The starting design was a 66-residue helical minibinder against an NATD1-like protein from Thoracicalcarea.

Target sequence: MLTRAAARAGRGQIQQSLMSSAASDLSERQQLTVKHDLDSCELLIEMPGSDAKAYLQYDHGPDGVVDLQHTVVPESFRGKGVAKILAKAAFDYVVEQDLKMKLSCWYLQKYIKDNPSSEHVARVVE

Starting binder: DPEFSENDENLAEDAFEDWLEDNPDLRERFLAARTREDLEAIARDFLKYTGGHPPAVEFMDRLLNQ

The two are predicted to dock like this:
Amino acid sequence: MLTRAAARAGRGQIQQSLMSSAASDLSERQQLTVKHDLDSCELLIEMPGSDAKAYLQYDHGPDGVVDLQHTVVPESFRGKGVAKILAKAAFDYVVEQDLKMKLSCWYLQKYIKDNPSSEHVARVVE
Amino acid sequence: DPEFSENDENLAEDAFEDWLEDNPDLRERFLAARTREDLEAIARDFLKYTGGHPPAVEFMDRLLNQ
Repeated sequence: MLTRAAARAGRGQIQQSLMSSAASDLSERQQLTVKHDLDSCELLIEMPGSDAKAYLQYDHGPDGVVDLQHTVVPESFRGKGVAKILAKAAFDYVVEQDLKMKLSCWYLQKYIKDNPSSEHVARVVE
Repeated sequence: DPEFSENDENLAEDAFEDWLEDNPDLRERFLAARTREDLEAIARDFLKYTGGHPPAVEFMDRLLNQ
């Protein structure tokens, strides 16, 4: 039996979010720092005043291929553009290290279709 | 109990909102939508954009059946 107790965003809530988020996103985005934990293979964003973290988990594969596996956005991070910030940071890391990348996370496959950079696309492998 | 986590639905919502933000014509269509047909056309375009990934399908299904 599917639970209906968890509130899901409705059409009206999404419409309100689209109208309100456009005004403050640059100021809030400049306060967000992407940290890179090389030992745990994570890119992460923390927010002032919050214990929650958004993160992208990757793993090093053979032949210089990085497997970009999971993008995690807690509910409190929704609508702040953190998923695309993490995606760009991960792709830029792969380019900077002269590596290749496998897009195991479905969000990253969407991101690259929306933001096709030739240097990023050239490094995607199957 | 879905095969995908609540996180996948958070990502699907973020992806939908990002898609609308990046496509002003679609954003206006969504804000102005009044009929189920209007929403279904938007949903088809979004699901094509995401490649029909199960979390995106579930998110759009819930949105359409409000």

The binder's first helix lay across the target's Thr71 to Lys84 stretch and reached target Trp106 and Tyr107. Its other helices met the target's N-terminal helix, around Arg11, Ile14 and Leu18, and the surface from Trp106 to Asp114. All structures and binding effects described here are model predictions, not experimental findings. Each variant was compared with the baseline, the best design up to that point.

## Variant 1: positions 9 and 53

Binder Glu9, salt-bridged to target Arg8, was changed to Tyr, and loop residue His53, resting against target Trp106, to Phe. Following these replacements, the binder was predicted to hold about as tightly as the baseline, which was kept. Tyr9 gave up the salt bridge and only grazed target Ala9, while Phe53 stayed against Trp106. Either both changes mattered little or their effects cancelled.

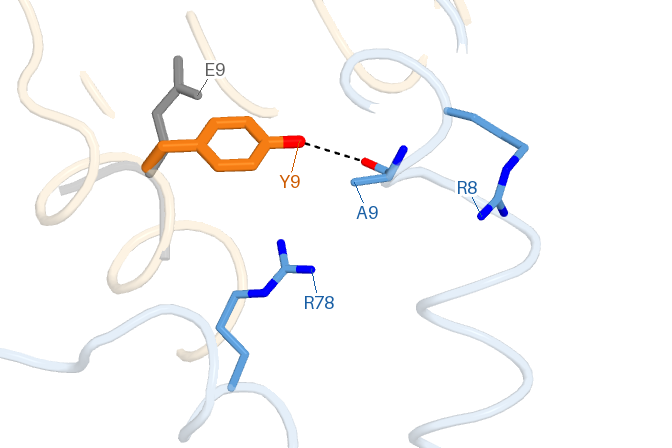
Glu9 to Tyr near target Arg8, Ala9 and Arg78, with the old side chain gray, the new one orange and target residues blue. Here and below, any dashes link polar atoms that lie close in one sampled model; the text counts only contacts that most of the models share.

## Variant 2: position 1

Asp1 to Leu altered the binder's N-terminus, which had no lasting contact with the target. The prediction was of a probably neutral change, and the baseline stood. Leu1 found no steady partner either, as might be expected of a loose chain end.

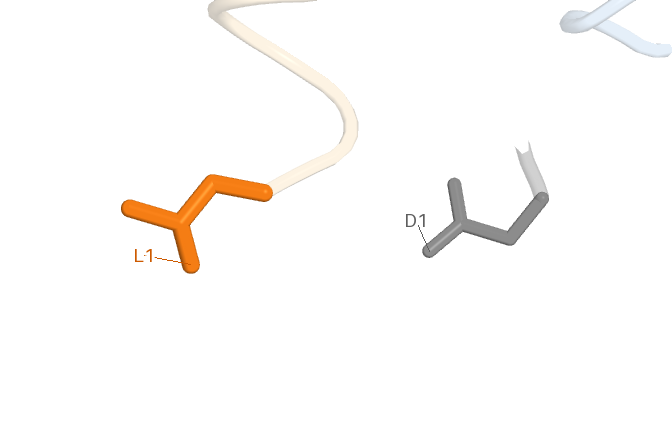
Asp1 to Leu, with the old binder laid onto the new pose and no target residue close enough to draw.

## Variant 3: position 39

Leu39 to Tyr changed a residue in the binder's third helix that leaned on target Arg11. With this replacement made, the binder was expected to bind equally well, so it was not adopted. Tyr39 kept the Arg11 contact and hydrogen-bonded to target Gln15, but the salt bridge from binder Glu9 disappeared. An added hydrogen bond need not bring a net gain.

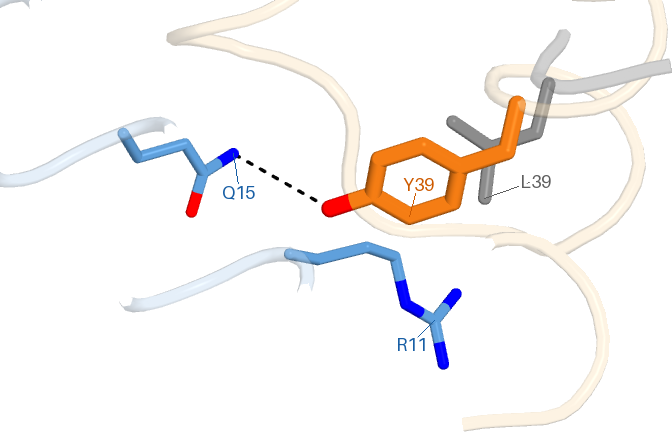
Leu39 to Tyr beside target Arg11 and Gln15.

## Variant 4: positions 1, 11, 13 and 66

This variant combined Asp1 to Val, Leu11 to Tyr, Glu13 to Asp and Gln66 to Glu. Asp1 was free, Leu11 nestled among target Thr71, Val73, Trp106 and Tyr107, Glu13 paired with target Arg78, and Gln66 touched target Gly10. Carrying all four, the binder was predicted to be weaker and was dropped. It could not be placed reliably on the target. Crowding by the larger, more polar Tyr11 was a plausible cause, though no replacement was isolated.

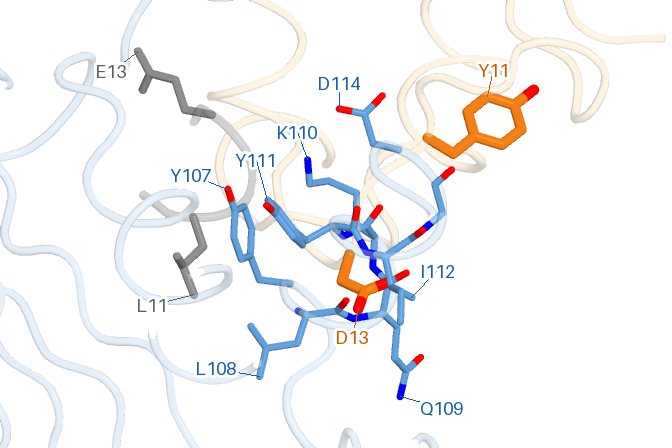
Leu11 to Tyr and Glu13 to Asp, with the variant laid onto the earlier pose and target Tyr107 through Asp114 drawn.

## Variant 5: position 11

Leu11 to Ile changed only the first-helix residue lodged among target Thr71, Val73, Trp106 and Tyr107. Grafting it onto the baseline loosened the predicted grip, and Leu was retained. No dependable binding pose emerged. Ile is just as large and about as hydrophobic, but branches closer to the backbone, so the site probably discriminated by shape.

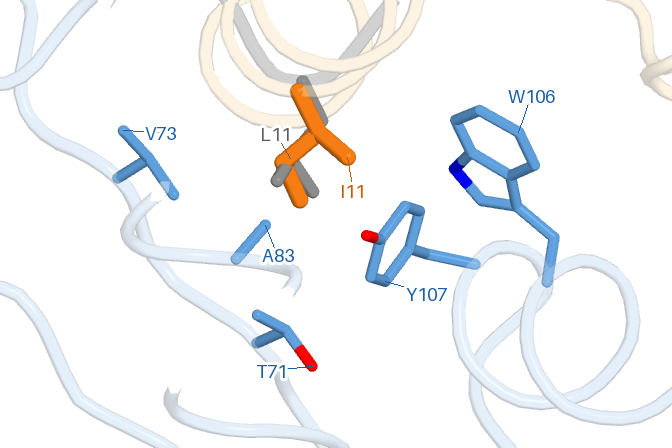
Leu11 to Ile among target Thr71, Val73, Ala83, Trp106 and Tyr107.

## Variant 6: position 53

His53 to Tyr returned to the binder loop facing target Trp106. Following this replacement, the binder was predicted to bind far more tightly, and it became the baseline. Tyr53 still lay against Trp106, now joined by binder Thr50, while binder Leu11 and Ala12 lost touch with that ring. Binder Asp14 met target Ala83 but lost its bond to the Gly79 backbone.

A larger aromatic ring may have suited the tryptophan better. Phe had brought no gain, however, albeit alongside a second replacement. The hydroxyl might therefore have mattered, although it showed no hydrogen bond to the target.

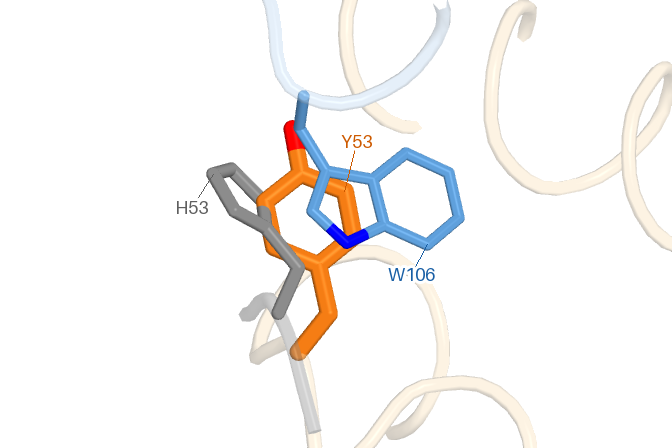
His53 to Tyr against target Trp106.

## Variant 7: positions 6 and 31

Binder Glu6 was changed to Pro, and Leu31 to Ile. In the baseline, Glu6 touched target Arg4 and paired with Arg8, but sat near the like-charged target Glu75. Leu31, in the second helix, met target Gln15 and Met19. The model indicated a probably better binder, and both replacements were carried forward.

Pro6 had no steady target contact, Ile31 settled against Leu18 and Met19, and binder Asp14 regained its bond to Gly79. Relief of charge repulsion or a better hydrophobic fit could each have contributed.

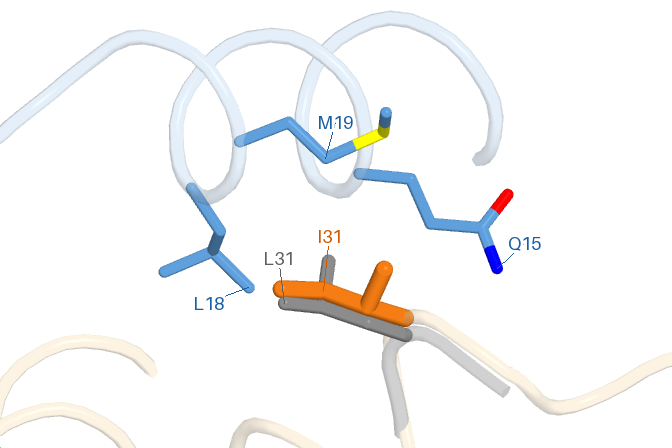
Leu31 to Ile beside target Gln15, Leu18 and Met19.

## Variant 8: positions 7 and 17

Asn7 to Asp and Glu17 to Asp both fell in the binder's first helix. Asn7 hydrogen-bonded to the backbone of target Thr71 and Val73 and touched Val72, while Glu17 lay against target Gly79. With these made, the binder was expected to bind far worse, and the baseline was kept. Its placement became uncertain. Asp lacks the amide NH₂ with which Asn can donate to backbone carbonyls, which made position 7 a suspect, but the shortening at 17 could not be excluded.

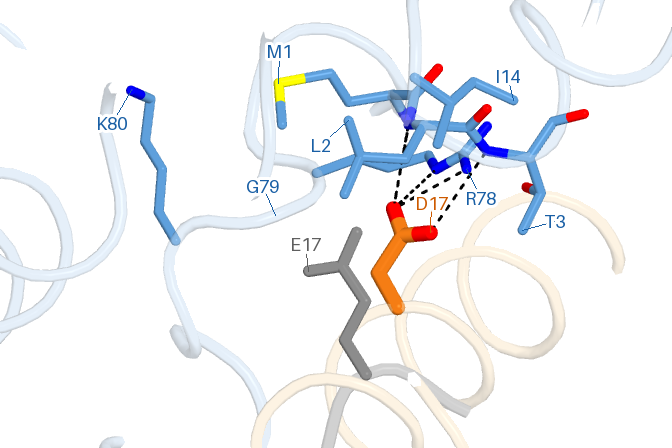
Glu17 to Asp, with target residues including Ile14, Arg78, Gly79 and Lys80.

## Variant 9: positions 20 and 33

Binder Leu20, which only brushed target Leu18, was changed to Ala, and loop residue Ala33, which brushed target Gln15, to Pro. Carrying this pair, the binder was predicted to be much weaker and was set aside. The model found no convincing arrangement for the complex. Such faint contacts hardly explained the loss; the smaller Ala20 or the rigid Pro33 may instead have disturbed the binder's own fold.

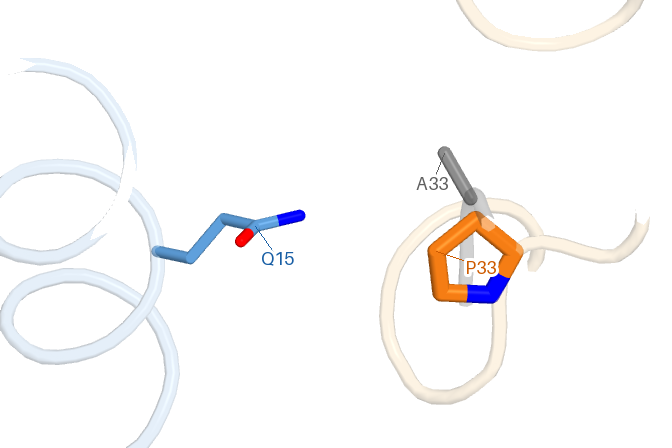
Ala33 to Pro near target Gln15, with the variant laid onto the earlier pose.

## Variant 10: positions 13 and 59

Glu13 to Asp shortened the binder's salt-bridge partner for target Arg78, and Phe59 to Tyr altered a fourth-helix ring resting on target Ile14. Grafting them onto the baseline weakened its modelled hold, so neither was kept.

Asp13 preserved the salt bridge, but Tyr59 scarcely reached Ile14. Despite some new contacts elsewhere, binder Asp18 lost its hydrogen bond to target Tyr107, and binder Glu21 its salt bridge to target Lys84. A shorter tether or a hydroxyl beside a hydrophobic residue may have shifted the fit.

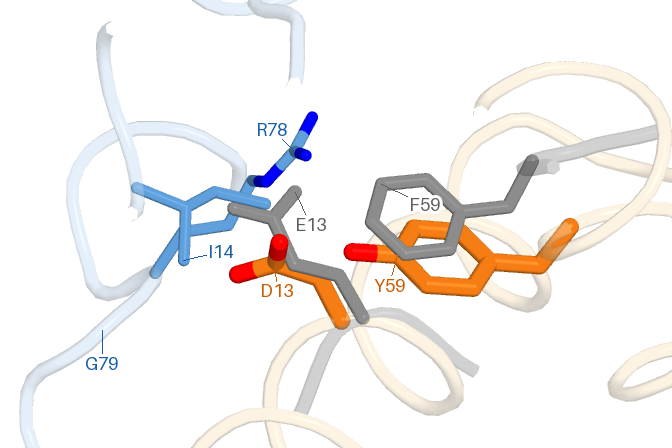
Glu13 to Asp and Phe59 to Tyr, with target Ile14, Arg78 and Gly79.

## Variant 11: position 53

Tyr53 to Met exchanged the binder ring lying against target Trp106 for a flexible chain. Following this replacement, predicted binding was far less tight, and Tyr stayed. Met53 still reached Trp106, but binder Ala15 and Thr50 lost contact with it as Leu11 and Ala12 regained theirs. Hydrophobic contact alone was apparently insufficient, and the flat phenol ring may have organized the neighboring residues better.

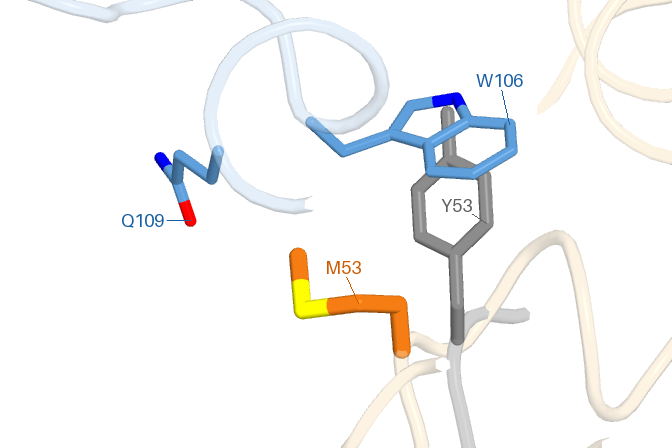
Tyr53 to Met near target Trp106 and Gln109.

## Variant 12: position 14

Asp14 to Trp replaced a first-helix carboxylate that hydrogen-bonded to the backbone of target Gly79 and Ala83. The computed verdict was a much poorer binder, and the baseline remained. No trustworthy pose was obtained. The bulky indole could not accept those hydrogen bonds and probably did not fit against the target loop.

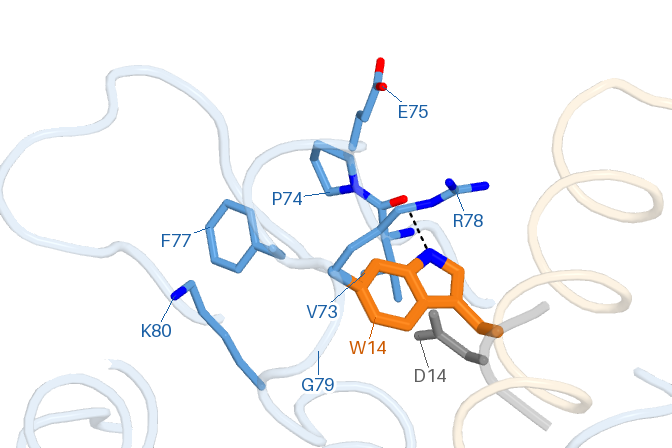
Asp14 to Trp, with target Val73, Pro74, Glu75 and Phe77 through Lys80.

## Variant 13: position 33

Ala33 to Gln enlarged the binder loop residue that lightly touched target Gln15. With this change made, the binder was expected to bind far worse, so Ala was kept. The complex again lacked a reliable pose. The original contact did not explain so large an effect, although the loop may have had room only for a small residue.

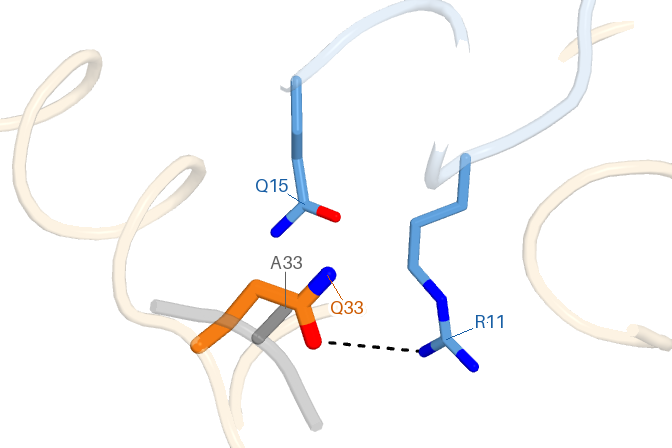
Ala33 to Gln near target Arg11 and Gln15.

## Variant 14: positions 49 and 63

Binder Tyr49, in the third helix, was changed to Lys, and Leu63, in the fourth, to Gln. Tyr49 had lain against target Lys110 and Asp114, with hydrogen bonds to both, and Leu63 against target Arg11. Carrying both replacements, the binder was probably weaker by the model's estimate, and it was not taken forward.

Lys49 lost the Lys110 contact and only skimmed Asp114, while Gln63 shifted to target Ile14. A positive charge near Lys110 may have been unwelcome, though the loss of hydrophobic Leu63 could also have counted.

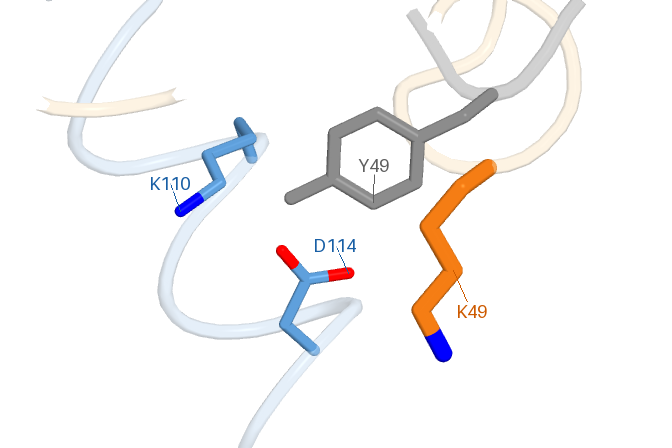
Tyr49 to Lys beside target Lys110 and Asp114.

## Variant 15: positions 12 and 18

Ala12 to Leu and Asp18 to Tyr enlarged two first-helix residues of the binder. Ala12 grazed target Trp106, while Asp18 formed a salt bridge with target Lys84 and a hydrogen bond with Tyr107. Grafting the pair onto the baseline greatly loosened its predicted grip, and both were discarded. The binder could no longer be positioned with confidence. Losing the carboxylate at 18 was a likely cost, and Leu12 may also have crowded Trp106.

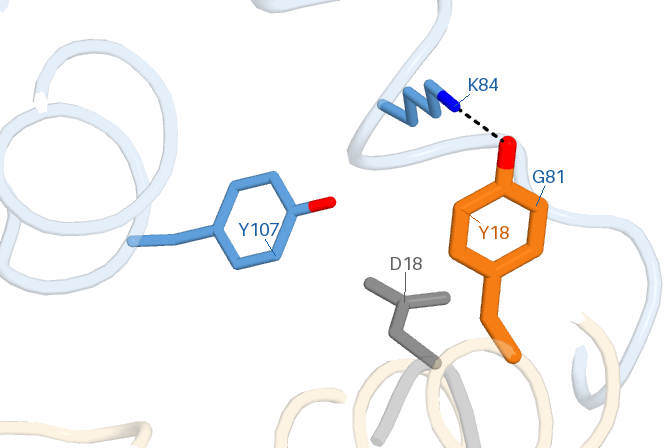
Asp18 to Tyr near target Gly81, Lys84 and Tyr107.

## Variant 16: position 14

Asp14 to Glu lengthened the binder side chain bonded to the backbone of target Gly79 and Ala83. Following this replacement, the binder was predicted to bind more tightly and became the new baseline. Glu14 hydrogen-bonded to the backbone of Val82 and Ala83 and stayed in contact with Ala83. These residues begin a target helix, where exposed NH groups and the helix dipole favor a negative charge. The extra methylene probably brought the carboxylate into a better position there.

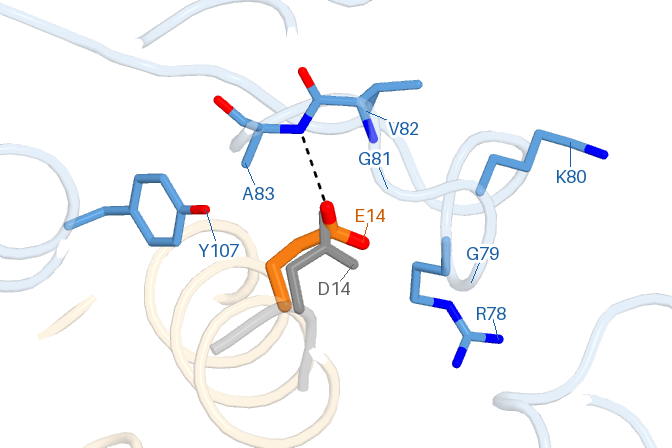
Asp14 to Glu beside target Arg78 through Ala83 and Tyr107.

## Variant 17: positions 9, 27, 34 and 49

This variant combined Glu9 to Ile, Arg27 to Glu, Arg34 to Ala and Tyr49 to Asp. The backbone of Glu9 bonded to target Arg8, Arg27 touched target Leu18 and bonded to its backbone, Arg34 had no steady partner, and Tyr49 engaged target Lys110 and Asp114. The prediction pointed to a better binder, and all four joined the baseline.

Ile9 had no lasting contact, while Glu27 and Ala34 only brushed target Leu18 and Arg11, respectively. Asp49 formed a salt bridge with Lys110, despite sitting near the like-charged Asp114, and binder Asn10 gained a hydrogen bond to target Glu75. The new ion pair, or a more negative binder facing a basic surface, may have helped, but no single replacement could be credited.

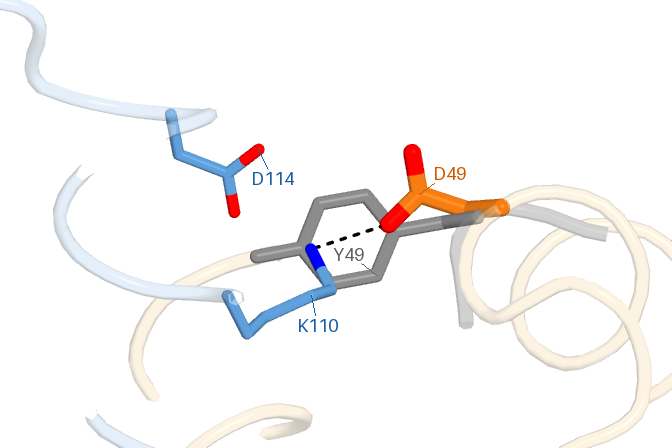
Tyr49 to Asp beside target Lys110 and Asp114.

## Variant 18: position 11

Leu11 to Phe put a ring where the binder now touched target Thr71 and Tyr107. With this replacement made, the binder was expected to bind far worse, and Leu was retained. No credible pose remained. Together with the Ile and Tyr variants, this suggested a snug site that tolerated neither altered branching nor extra bulk.

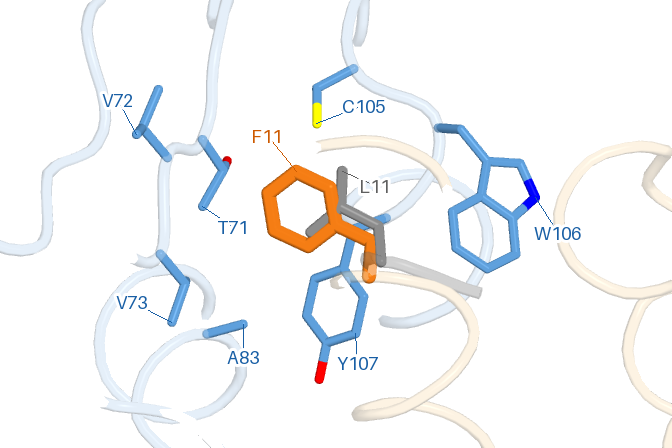
Leu11 to Phe among target Thr71, Val72, Val73, Ala83, Cys105, Trp106 and Tyr107.

## What the predictions favored

The best design was variant 17, which had a confidently modelled interface and was predicted to bind far better than the start. It carried Glu6 to Pro, Glu9 to Ile, Asp14 to Glu, Arg27 to Glu, Leu31 to Ile, Arg34 to Ala, Tyr49 to Asp and His53 to Tyr.

Final binder: DPEFSPNDINLAEEAFEDWLEDNPDLEERFIAAATREDLEAIARDFLKDTGGYPPAVEFMDRLLNQ

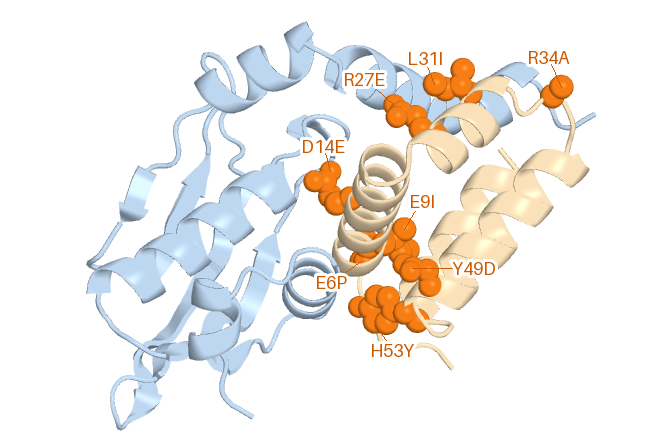
The final complex, with the target pale blue, the binder pale orange and side chains that differ from the start as orange spheres.

Single replacements gave the clearest guidance. The predictions favored Leu at binder position 11, against target Thr71 and Tyr107; Glu at 14, capping the target helix at Val82 and Ala83; Tyr at 53, against target Trp106; and a small Ala at 33.

Combined replacements and the final contacts gave more tentative support to Asn7 along the target backbone at Thr71 and Val73, and to acidic binder residues at 13, 18, 21 and 49, facing target Arg78, Lys84 and Lys110. Hydrophobic binder residues Phe30, Phe59 and Leu63 covered target Ile14, with Phe30 also reaching Leu18.

The predictions argued against Ile or an aromatic ring at 11, Trp at 14, Gln at 33 and Met at 53, and less certainly against removing the amide at 7 or the acid at 18, or placing Lys at 49. Overall, they favored closely fitted side chains and well-placed carboxylates over added bulk along the first helix.